Substitutions in a nanobody against a phage protein from Xenorhabdus bovienii

The target is a putative phage protein from the bacterium Xenorhabdus bovienii, and the binder is a nanobody. Structures and outcomes alike are computed here, not measured.

Target sequence: MKSLTLTIQKIIDIAKFAGLHIENQEIDTNAEFIIRKDVDVLQDDGSVYTGLVVFDAEYPEEGAMPIE

Starting nanobody: QVQLQESGGGLVQAGGSLRLSCAASGRTSSIKGMGWFRKAPGKEREFVAAIIWSGSSPYYADSVKGRFAFSRDNAKNTVYLQMNSLKPEDTAVYYCVADTSSNMVLTLADFLQYWGQGTQVTVSS

Here is the predicted structure of the unmutated complex.
Amino acid sequence: MKSLTLTIQKIIDIAKFAGLHIENQEIDTNAEFIIRKDVDVLQDDGSVYTGLVVFDAEYPEEGAMPIE
Amino acid sequence: QVQLQESGGGLVQAGGSLRLSCAASGRTSSIKGMGWFRKAPGKEREFVAAIIWSGSSPYYADSVKGRFAFSRDNAKNTVYLQMNSLKPEDTAVYYCVADTSSNMVLTLADFLQYWGQGTQVTVSS
Repeated sequence: MKSLTLTIQKIIDIAKFAGLHIENQEIDTNAEFIIRKDVDVLQDDGSVYTGLVVFDAEYPEEGAMPIE
Repeated sequence: QVQLQESGGGLVQAGGSLRLSCAASGRTSSIKGMGWFRKAPGKEREFVAAIIWSGSSPYYADSVKGRFAFSRDNAKNTVYLQMNSLKPEDTAVYYCVADTSSNMVLTLADFLQYWGQGTQVTVSS
């Protein structure tokens, strides 16, 4: 499996399960983020991260966040 | 926005050298790094080399390390790729790319917004 898709609603559900209080926001909870493995990212300090990243499925060009 | 213009491609015999150039124009102050990808027939676009401006040295794909040298003209928004010891496997369209985000994804071409039109490099045996 190369990727996992999460809606914003699922992200909220995970945060609440972890004990966080999430106030209602007027956002599209069906918007999707993708977690993808084996991604190489050249970072600001010149080092290369290889691992899981998360990114906006609609706008991947806006960047990916390492999550390990 | 950012525009990228490559030059320097051509036909060369195996073992030869070529130097590619890429000039950036437009909102160049937003650029955080630049790099090169390539596309060979029947293959996905693949990373070749890149540098982040805040970093100290370029990063290379394993297939080109030791043979290719990436450099930047400090006075201009221009980068170069010196390609030595060329092999037929290096035959591809070479694309200049620019990054305006804080992190540059190397393994997925869809993450790069700014691409040049490409320059053909053909290495004959």

Residues are numbered sequentially along each chain. The starting nanobody sits on the target mainly through its second and third binding loops, CDR2 and CDR3. In CDR2, Ile52 rests on target residues Leu42 and Asp44, the Ser54 side chain hydrogen-bonds to the backbone of Asp44, and Tyr59 lies against Val48. In CDR3, Met104 and Leu106 pair backbone to backbone with target Leu42 and Asp40, and Leu106 also covers both residues with its side chain. Thr107 hydrogen-bonds to the backbone of Asp40, Leu108 touches Arg36 and Val39, and Phe111 fills a patch made by Phe55, Pro60, Gly63 and Ala64. This design is the first baseline.

1. What happens when Ser54Thr + Thr107Lys + Phe111Gly are made together? In the baseline, Ser54 and Thr107 hydrogen-bond to the target backbone at Asp44 and Asp40, and Phe111 covers the Phe55 and Pro60 patch. Predicted affinity is lower, so the baseline stays. None of the three new residues is placed with confidence. A likely contributor is Gly111, which has no side chain to cover that patch.

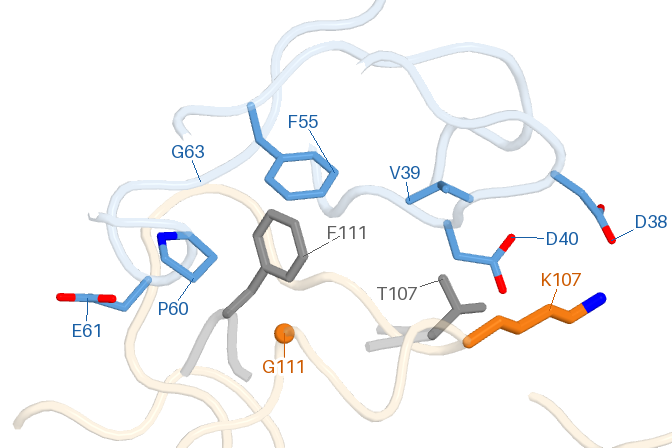
Thr107Lys and Phe111Gly near target residues Asp38, Val39, Asp40, Phe55, Pro60, Glu61 and Gly63, with old side chains gray, new ones orange and target residues blue. Here and below, any dashes link polar atoms that lie close in one sampled model; the text follows the consensus of the predictions, so the two can differ.

2. How does the interface respond to Ile52Ser + Asp110Leu + Gln113Tyr? Ile52 rests on Leu42 and Asp44 of the target, while Asp110 and Gln113 have only slight contact with the Pro60 and Glu61 region. The combination is predicted to diminish binding, and the baseline is unchanged. The new side chains have no reliable computed position. Serine is small and polar, so it probably makes a poor substitute for isoleucine beside Leu42.

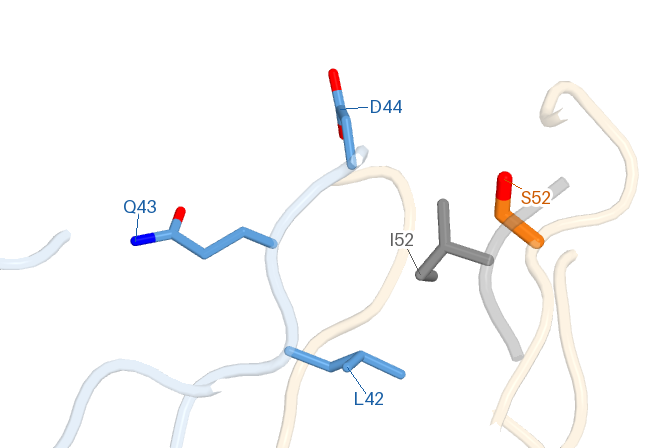
Ile52Ser beside target residues Leu42, Gln43 and Asp44.

3. Are Ser54Gly + Tyr59Arg + Ser101Gly an improvement or a setback? Ser54 hydrogen-bonds to the backbone of Asp44, Tyr59 lies on Val48, and Ser101 just reaches Glu62. The variant is predicted to be damaging, and the baseline is kept. Where the three replacements sit remains uncertain. Gly54 has no side chain with which to keep the hydrogen bond, which may account for part of the loss.

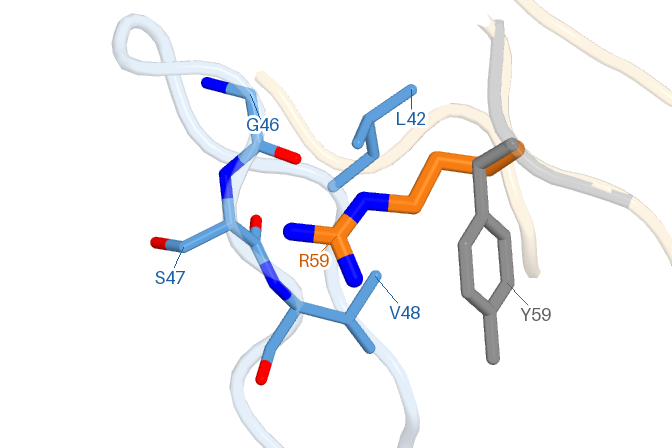
Tyr59Arg, laid onto the earlier design's pose, near target residues Leu42, Gly46, Ser47 and Val48.

4. What do Ser101Thr + Leu108Ser do? Ser101 has only marginal contact with Glu62, whereas Leu108 touches Arg36 and Val39. Predicted affinity is higher, and both substitutions carry forward into a new baseline. Thr101 now rests on Gly63, while Ser108 has no steady contact with the target. Nearby, Ser102 gains a backbone pairing with Asp44 and Val105 settles on Val39, though Phe111 loses Gly63. These neighboring gains may outweigh the lost leucine contact, but the two substitutions are not separated.

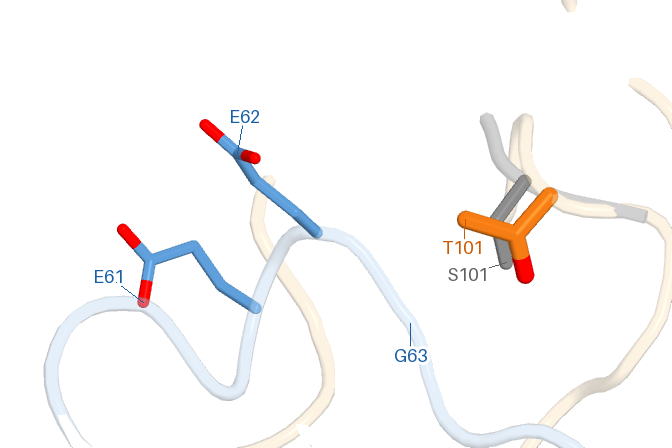
Ser101Thr near target residues Glu61, Glu62 and Gly63.

5. With Thr101 and Ser108 in place, what follows from Ser102Thr + Phe111Ser? Ser102 pairs through its backbone with Asp44, and Phe111 covers Phe55, Pro60 and Ala64. The pair is predicted to be badly damaging, so the baseline holds. Neither new residue has a dependable position. Serine is much smaller than phenylalanine and is polar, so the patch around Phe55 is probably left poorly covered.

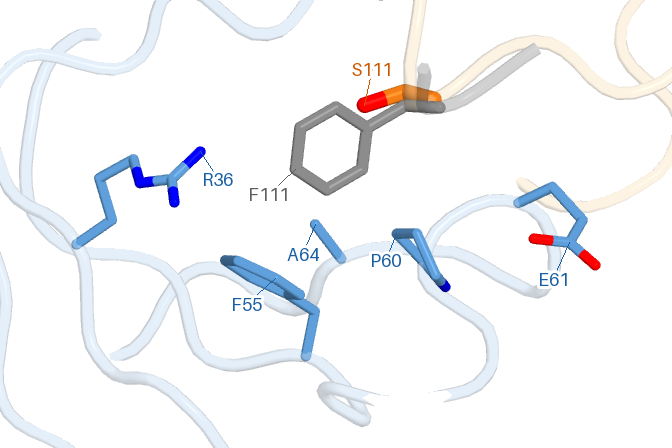
Phe111Ser, laid onto the earlier design's pose, near target residues Arg36, Phe55, Pro60, Glu61 and Ala64.

6. Can larger aromatic residues serve in CDR3, as in Leu106Tyr + Thr107Asp + Phe111Trp? Leu106 pairs with the backbone of Asp40 and covers Asp40 and Leu42. Thr107 hydrogen-bonds to Asp40's backbone and touches Val39, and Phe111 occupies the Phe55, Pro60 and Ala64 patch. Predicted affinity is much lower, and the baseline does not move. The computed pose is not trustworthy at any of the three positions. Asp107 would bring a negative charge close to the target's own Asp40, a plausible source of repulsion.

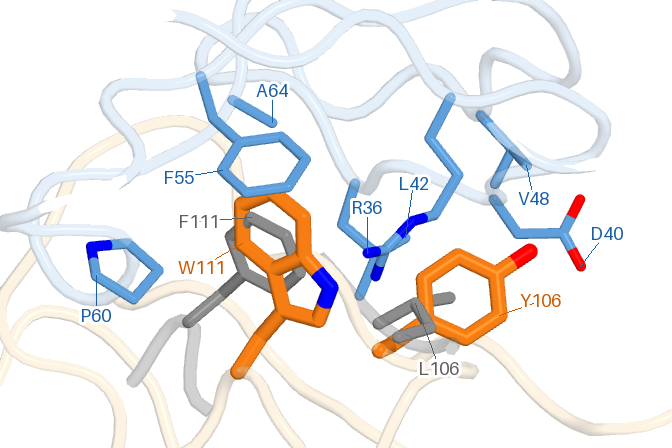
Leu106Tyr and Phe111Trp among target residues Arg36, Asp40, Leu42, Val48, Phe55, Pro60 and Ala64.

7. What is the effect of Gly55Arg + Val105Leu + Leu112Phe? Gly55 lies at the fringe of Asp44, Asp45 and Gly46, Val105 rests on Val39, and Leu112 makes slight contact with Glu61. This variant is predicted to diminish binding greatly, and the baseline remains. No new contact can be assigned with confidence. Arginine's charge is opposite to that of the nearby aspartates, so charge alone would not foretell this loss; its bulk in place of glycine may matter more.

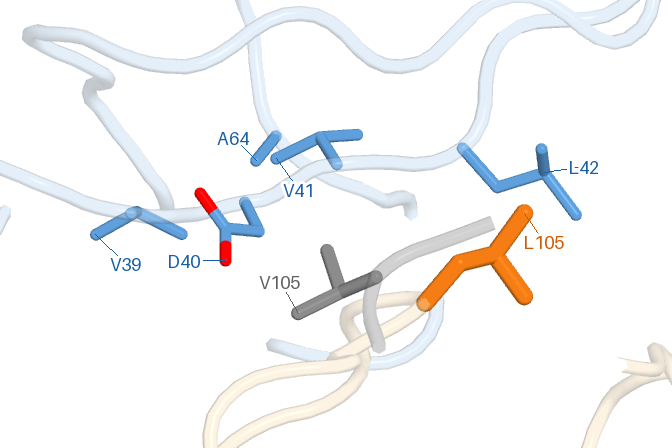
Val105Leu near target residues Val39, Asp40, Val41, Leu42 and Ala64.

8. How well does the interface accept Ile51Leu + Tyr59Trp + Thr107Lys? Ile51 has little contact with Leu42, Tyr59 lies across Leu42 and Val48, and Thr107 touches Val39 while hydrogen-bonding to the backbone of Asp40. Predicted affinity is much lower, leaving the baseline as it is. All three replacements lack a settled position. Tryptophan is bulkier than tyrosine and may disturb the contact with Val48, although the other two changes could equally be to blame.

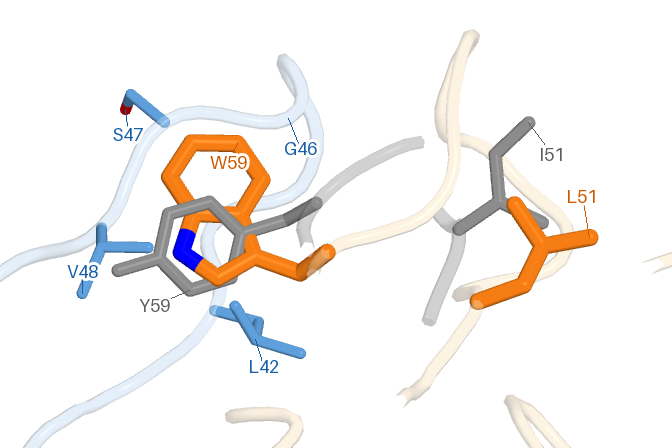
Ile51Leu and Tyr59Trp near target residues Leu42, Gly46, Ser47 and Val48.

9. What do Asp110Glu + Leu112Phe bring? Both old residues have only slight contacts, Asp110 with Pro60 and Glu61, and Leu112 with Glu61. The pair is predicted to be tolerated, with affinity about the same, and the baseline is retained. Glu110 forms a salt bridge with Arg36 and rests on Pro60, while Phe112 still only grazes Glu61. Elsewhere, Ser102 loses its pairing with Asp44, Val105 its contact with Val39, and Thr107 its hydrogen bond to Asp40. The new charge pairing is perhaps offset by these losses.

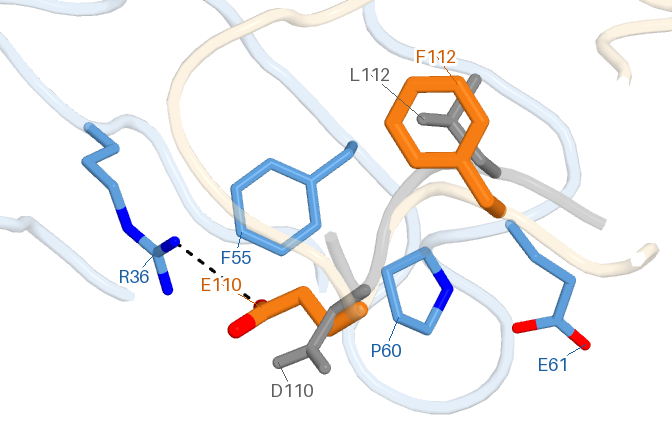
Asp110Glu and Leu112Phe near target residues Arg36, Phe55, Pro60 and Glu61.

10. What becomes of the interface with Thr101Tyr + Val105Asn + Phe111Trp? Thr101 rests on Gly63, Val105 on Val39, and Phe111 on Phe55, Pro60 and Ala64. A large drop in binding is predicted, and the baseline stands. The placement of the new side chains is unclear. Asparagine is polar where valine is greasy, so it is probably a weaker partner for Val39, but the blame cannot be divided among the three.

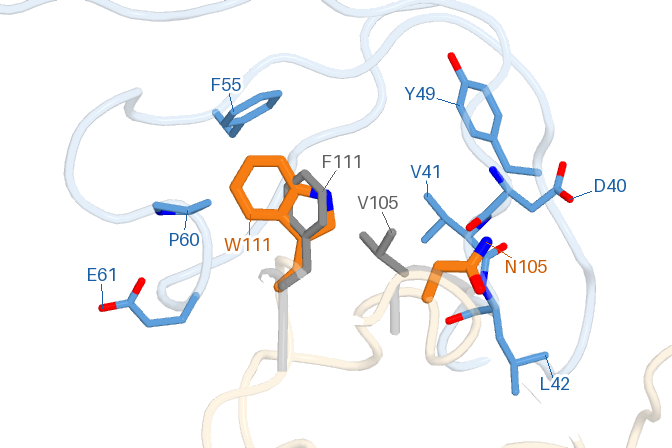
Val105Asn and Phe111Trp, laid onto the earlier design's pose, near target residues Asp40, Val41, Leu42, Tyr49, Phe55, Pro60 and Glu61.

11. Do Gly55Asn + Ser102Gln + Leu106Tyr help or hurt? Gly55 sits at the margin of Asp44, Asp45 and Gly46, Ser102 pairs through its backbone with Asp44, and Leu106 pairs with Asp40 while covering Leu42. The combination is predicted to be severely damaging, and the baseline persists. Again, the new residues cannot be located with confidence. Tyrosine is larger than leucine and carries a polar hydroxyl, so it may suit the space beside Leu42 less well.

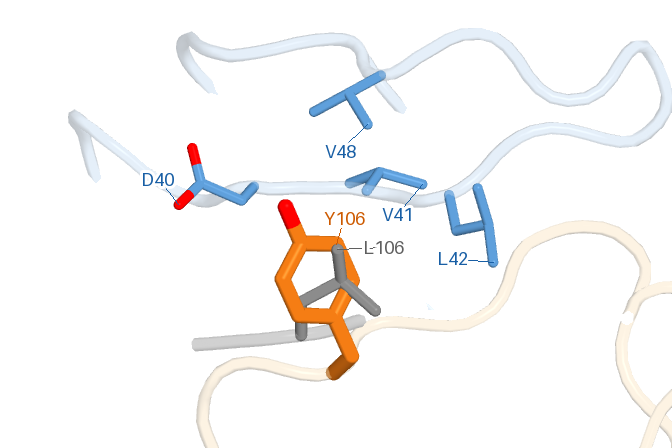
Leu106Tyr near target residues Asp40, Val41, Leu42 and Val48.

12. How does the baseline compare with Met104Tyr + Asp110Ile + Gln113Lys? Met104 pairs through its backbone with Leu42, Asp110 has slight contact with Pro60 and Glu61, and Gln113 rests on Glu61. Predicted affinity is higher, and all three substitutions join the baseline. Tyr104 keeps the backbone pairing and adds side-chain contact with Leu42. Ile110 gains a backbone pairing with Glu61, as does Lys113, which also forms a salt bridge with Glu62. Lysine's positive charge suits this acidic stretch and probably contributes, though no variant isolates it.

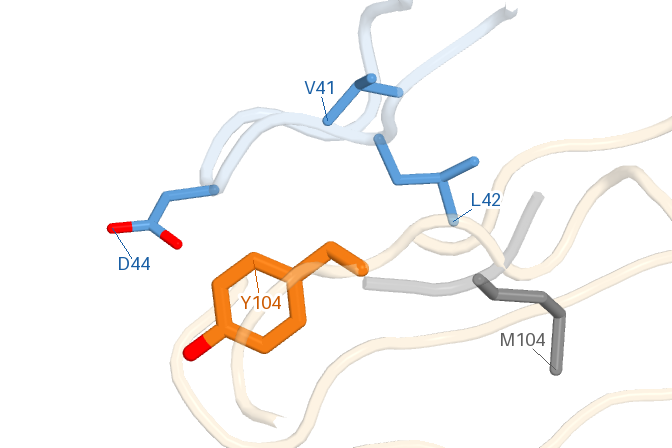
Met104Tyr near target residues Val41, Leu42 and Asp44.

13. On this updated baseline, what do Leu106Tyr + Thr107Val + Phe111Tyr do? Leu106 rests on Leu42, Thr107 touches Asp40 and hydrogen-bonds to its backbone, and Phe111 covers Val53, Phe55, Pro60 and Ala64. Binding is predicted to fall sharply, so the baseline is not replaced. The three new residues have no well-defined computed contacts. Valine resembles threonine in size but cannot form the side-chain hydrogen bond to Asp40, which is one probable cost.

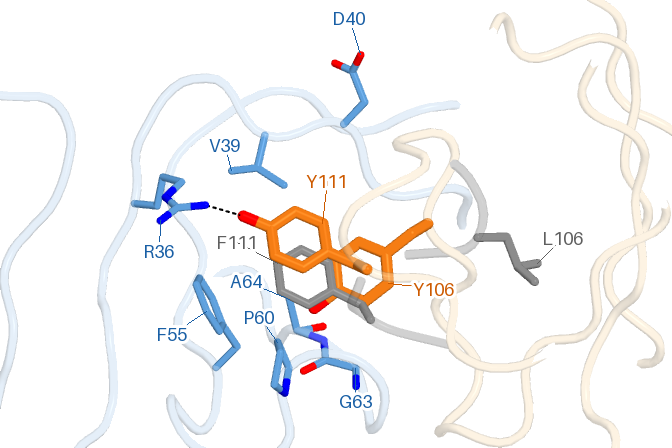
Leu106Tyr and Phe111Tyr near target residues Arg36, Val39, Asp40, Phe55, Pro60, Gly63 and Ala64.

14. Can other side chains take over in Tyr59Met + Ile110Asn + Phe111Leu? Tyr59 lies on Leu42 and Val48, Ile110 pairs through its backbone with Glu61, and Phe111 covers Val53, Phe55, Pro60 and Ala64. The variant is predicted to be highly damaging, and the baseline is left alone. Its new contacts cannot be read reliably. Leucine is greasy like phenylalanine but has no aromatic ring, so grease alone may not be enough at position 111.

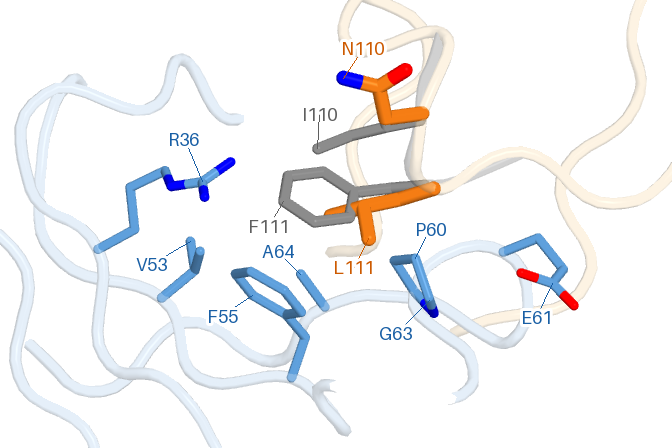
Ile110Asn and Phe111Leu, laid onto the earlier design's pose, near target residues Arg36, Val53, Phe55, Pro60, Glu61, Gly63 and Ala64.

15. What is the result of Ile52Met + Gly55Ala + Tyr104Met, the last of which restores the starting residue? Ile52 rests on Leu42 and Asp44, Gly55 makes slight contact with Asp44, and Tyr104 both pairs with and covers Leu42. The combination is predicted to be strongly advantageous, and all three substitutions enter the baseline. Met52 keeps both of its predecessor's contacts, Ala55 gains a backbone pairing with Asp44, and Met104 keeps only the backbone pairing with Leu42. Asn103 moves from Ala64 to Val41. These modest shifts do not fully explain so large a gain.

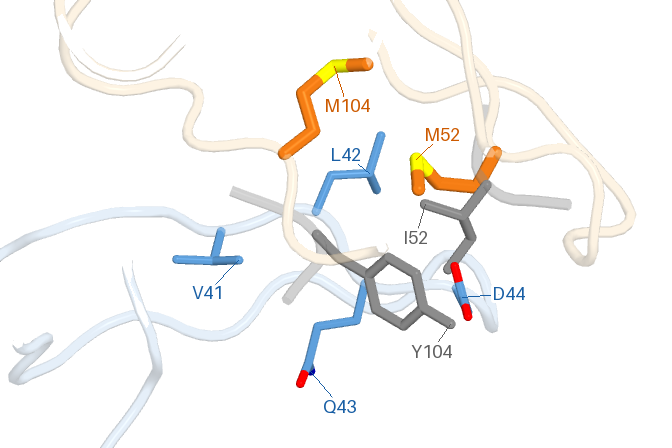
Ile52Met and Tyr104Met near target residues Val41, Leu42, Gln43 and Asp44.

16. What if CDR2 is reshaped and the aromatic in CDR3 removed, by Met52Gly + Ala55Tyr + Phe111Ser? Met52 rests on Leu42 and Asp44, Ala55 pairs with the backbone of Asp44, and Phe111 covers Phe55, Pro60 and Ala64. Predicted affinity is much lower, and the baseline survives. Gly52 has no steady contact, while Tyr55 reaches Leu42, Asp44, Asp45 and Gly46. Ser111 pairs with the backbone of Pro60 and touches Gly63, but contact with Phe55 and Ala64 is gone. Tyr55's added contacts evidently do not compensate, perhaps because small Ser111 cannot cover the greasy patch.

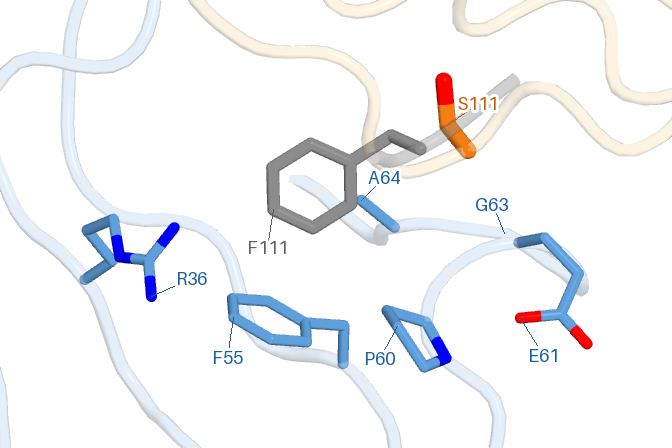
Phe111Ser near target residues Arg36, Phe55, Pro60, Glu61, Gly63 and Ala64.

17. How do Thr101Ser + Lys113Leu fare? Thr101 has slight contact with Glu62 and Gly63, and Lys113 lies along Glu61 and Glu62 with a salt bridge to Glu62. The pair is predicted to diminish binding, and the baseline is kept. Ser101 has no steady contact, and Leu113 touches only Glu61. Leucine has no charge, so the salt bridge is lost, a likely part of the cost. Asn103 also gives up its contact with Pro66.

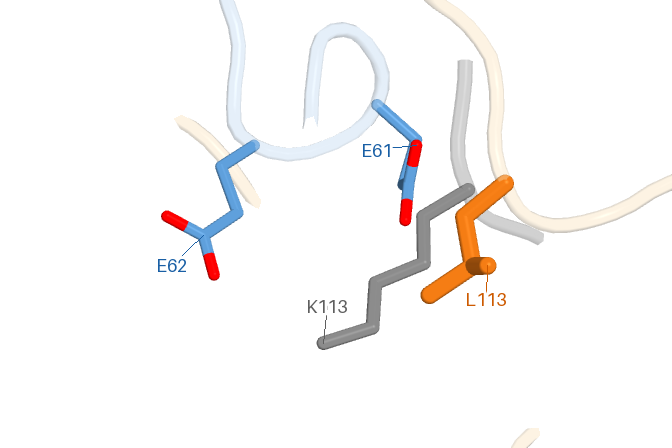
Lys113Leu near target residues Glu61 and Glu62.

18. And what of Thr101Ser + Thr107Ile + Ile110Ala? Thr101 has marginal contact with Glu62 and Gly63, Thr107 touches Val39 and hydrogen-bonds to the backbone of Asp40, and Ile110 rests on Pro60 while pairing with Glu61. Predicted affinity is much lower, and the baseline is unchanged. Ser101 keeps its slight contacts, Ala110 keeps the backbone pairing but loses Pro60, and Ile107 touches only Asp40. Isoleucine cannot form threonine's side-chain hydrogen bond, which probably contributes.

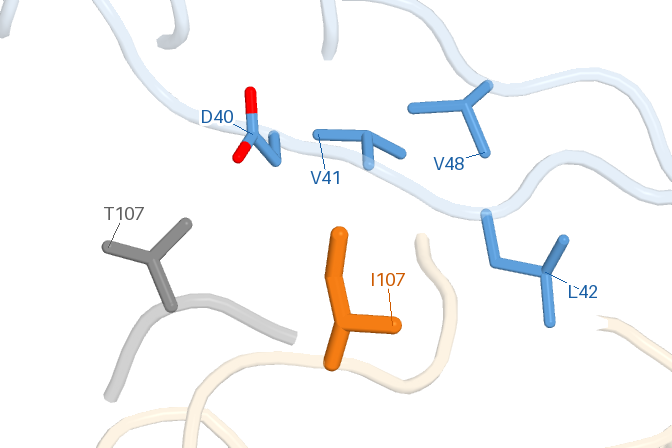
Thr107Ile, with the old binder laid onto the new pose, near target residues Asp40, Val41, Leu42 and Val48.

The best design overall is the one formed in paragraph 15. It differs from the start by Ile52Met, Gly55Ala, Ser101Thr, Leu108Ser, Asp110Ile and Gln113Lys, and its predicted affinity is much higher than that of the starting nanobody.

Final nanobody: QVQLQESGGGLVQAGGSLRLSCAASGRTSSIKGMGWFRKAPGKEREFVAAIMWSASSPYYADSVKGRFAFSRDNAKNTVYLQMNSLKPEDTAVYYCVADTTSNMVLTSAIFLKYWGQGTQVTVSS

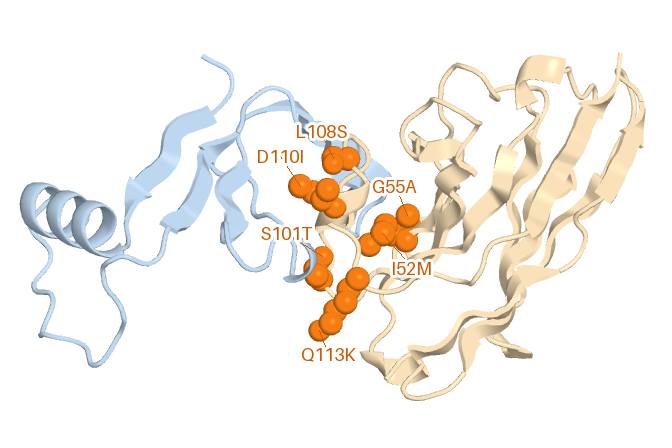
The whole final complex, with the target pale blue, the binder pale orange, and the side chains that differ from the start shown as orange spheres.

What does this target want from a binder? The predictions favor a CDR3 that pairs with the target strand around Asp40 and Leu42 while filling the greasy patch of Phe55, Pro60 and Ala64. Phenylalanine at 111 suits that patch: glycine, serine, leucine, tyrosine and tryptophan all appear in variants with lower predicted affinity, though never alone. Leucine at 106 and threonine at 107 are likewise best kept. Tyrosine at 106 and lysine, aspartate, valine or isoleucine at 107 occur only in losing combinations.

In CDR2, the predictions favor a greasy side chain at 52, where serine and glycine accompany losses, and tyrosine at 59. Position 55 seems to want a small residue: alanine is part of the largest gain, while arginine, asparagine and tyrosine accompany large losses. Serine at 54 is worth keeping, since threonine and glycine both come with losses.

Near the acidic Glu61 and Glu62, lysine at 113 is favored over the uncharged tyrosine and leucine tried there. Isoleucine at 110 belongs to a gain, and asparagine and alanine to large losses, but leucine also appears in a losing set, so the preference is not simply for grease. Threonine at 101 looks better than serine, glycine or tyrosine, and serine at 108 is acceptable despite making no steady contact. Position 104 remains open, because tyrosine and methionine each arrive with a gain. Almost every substitution was tested in company, so these are leanings of the predictions and not isolated effects.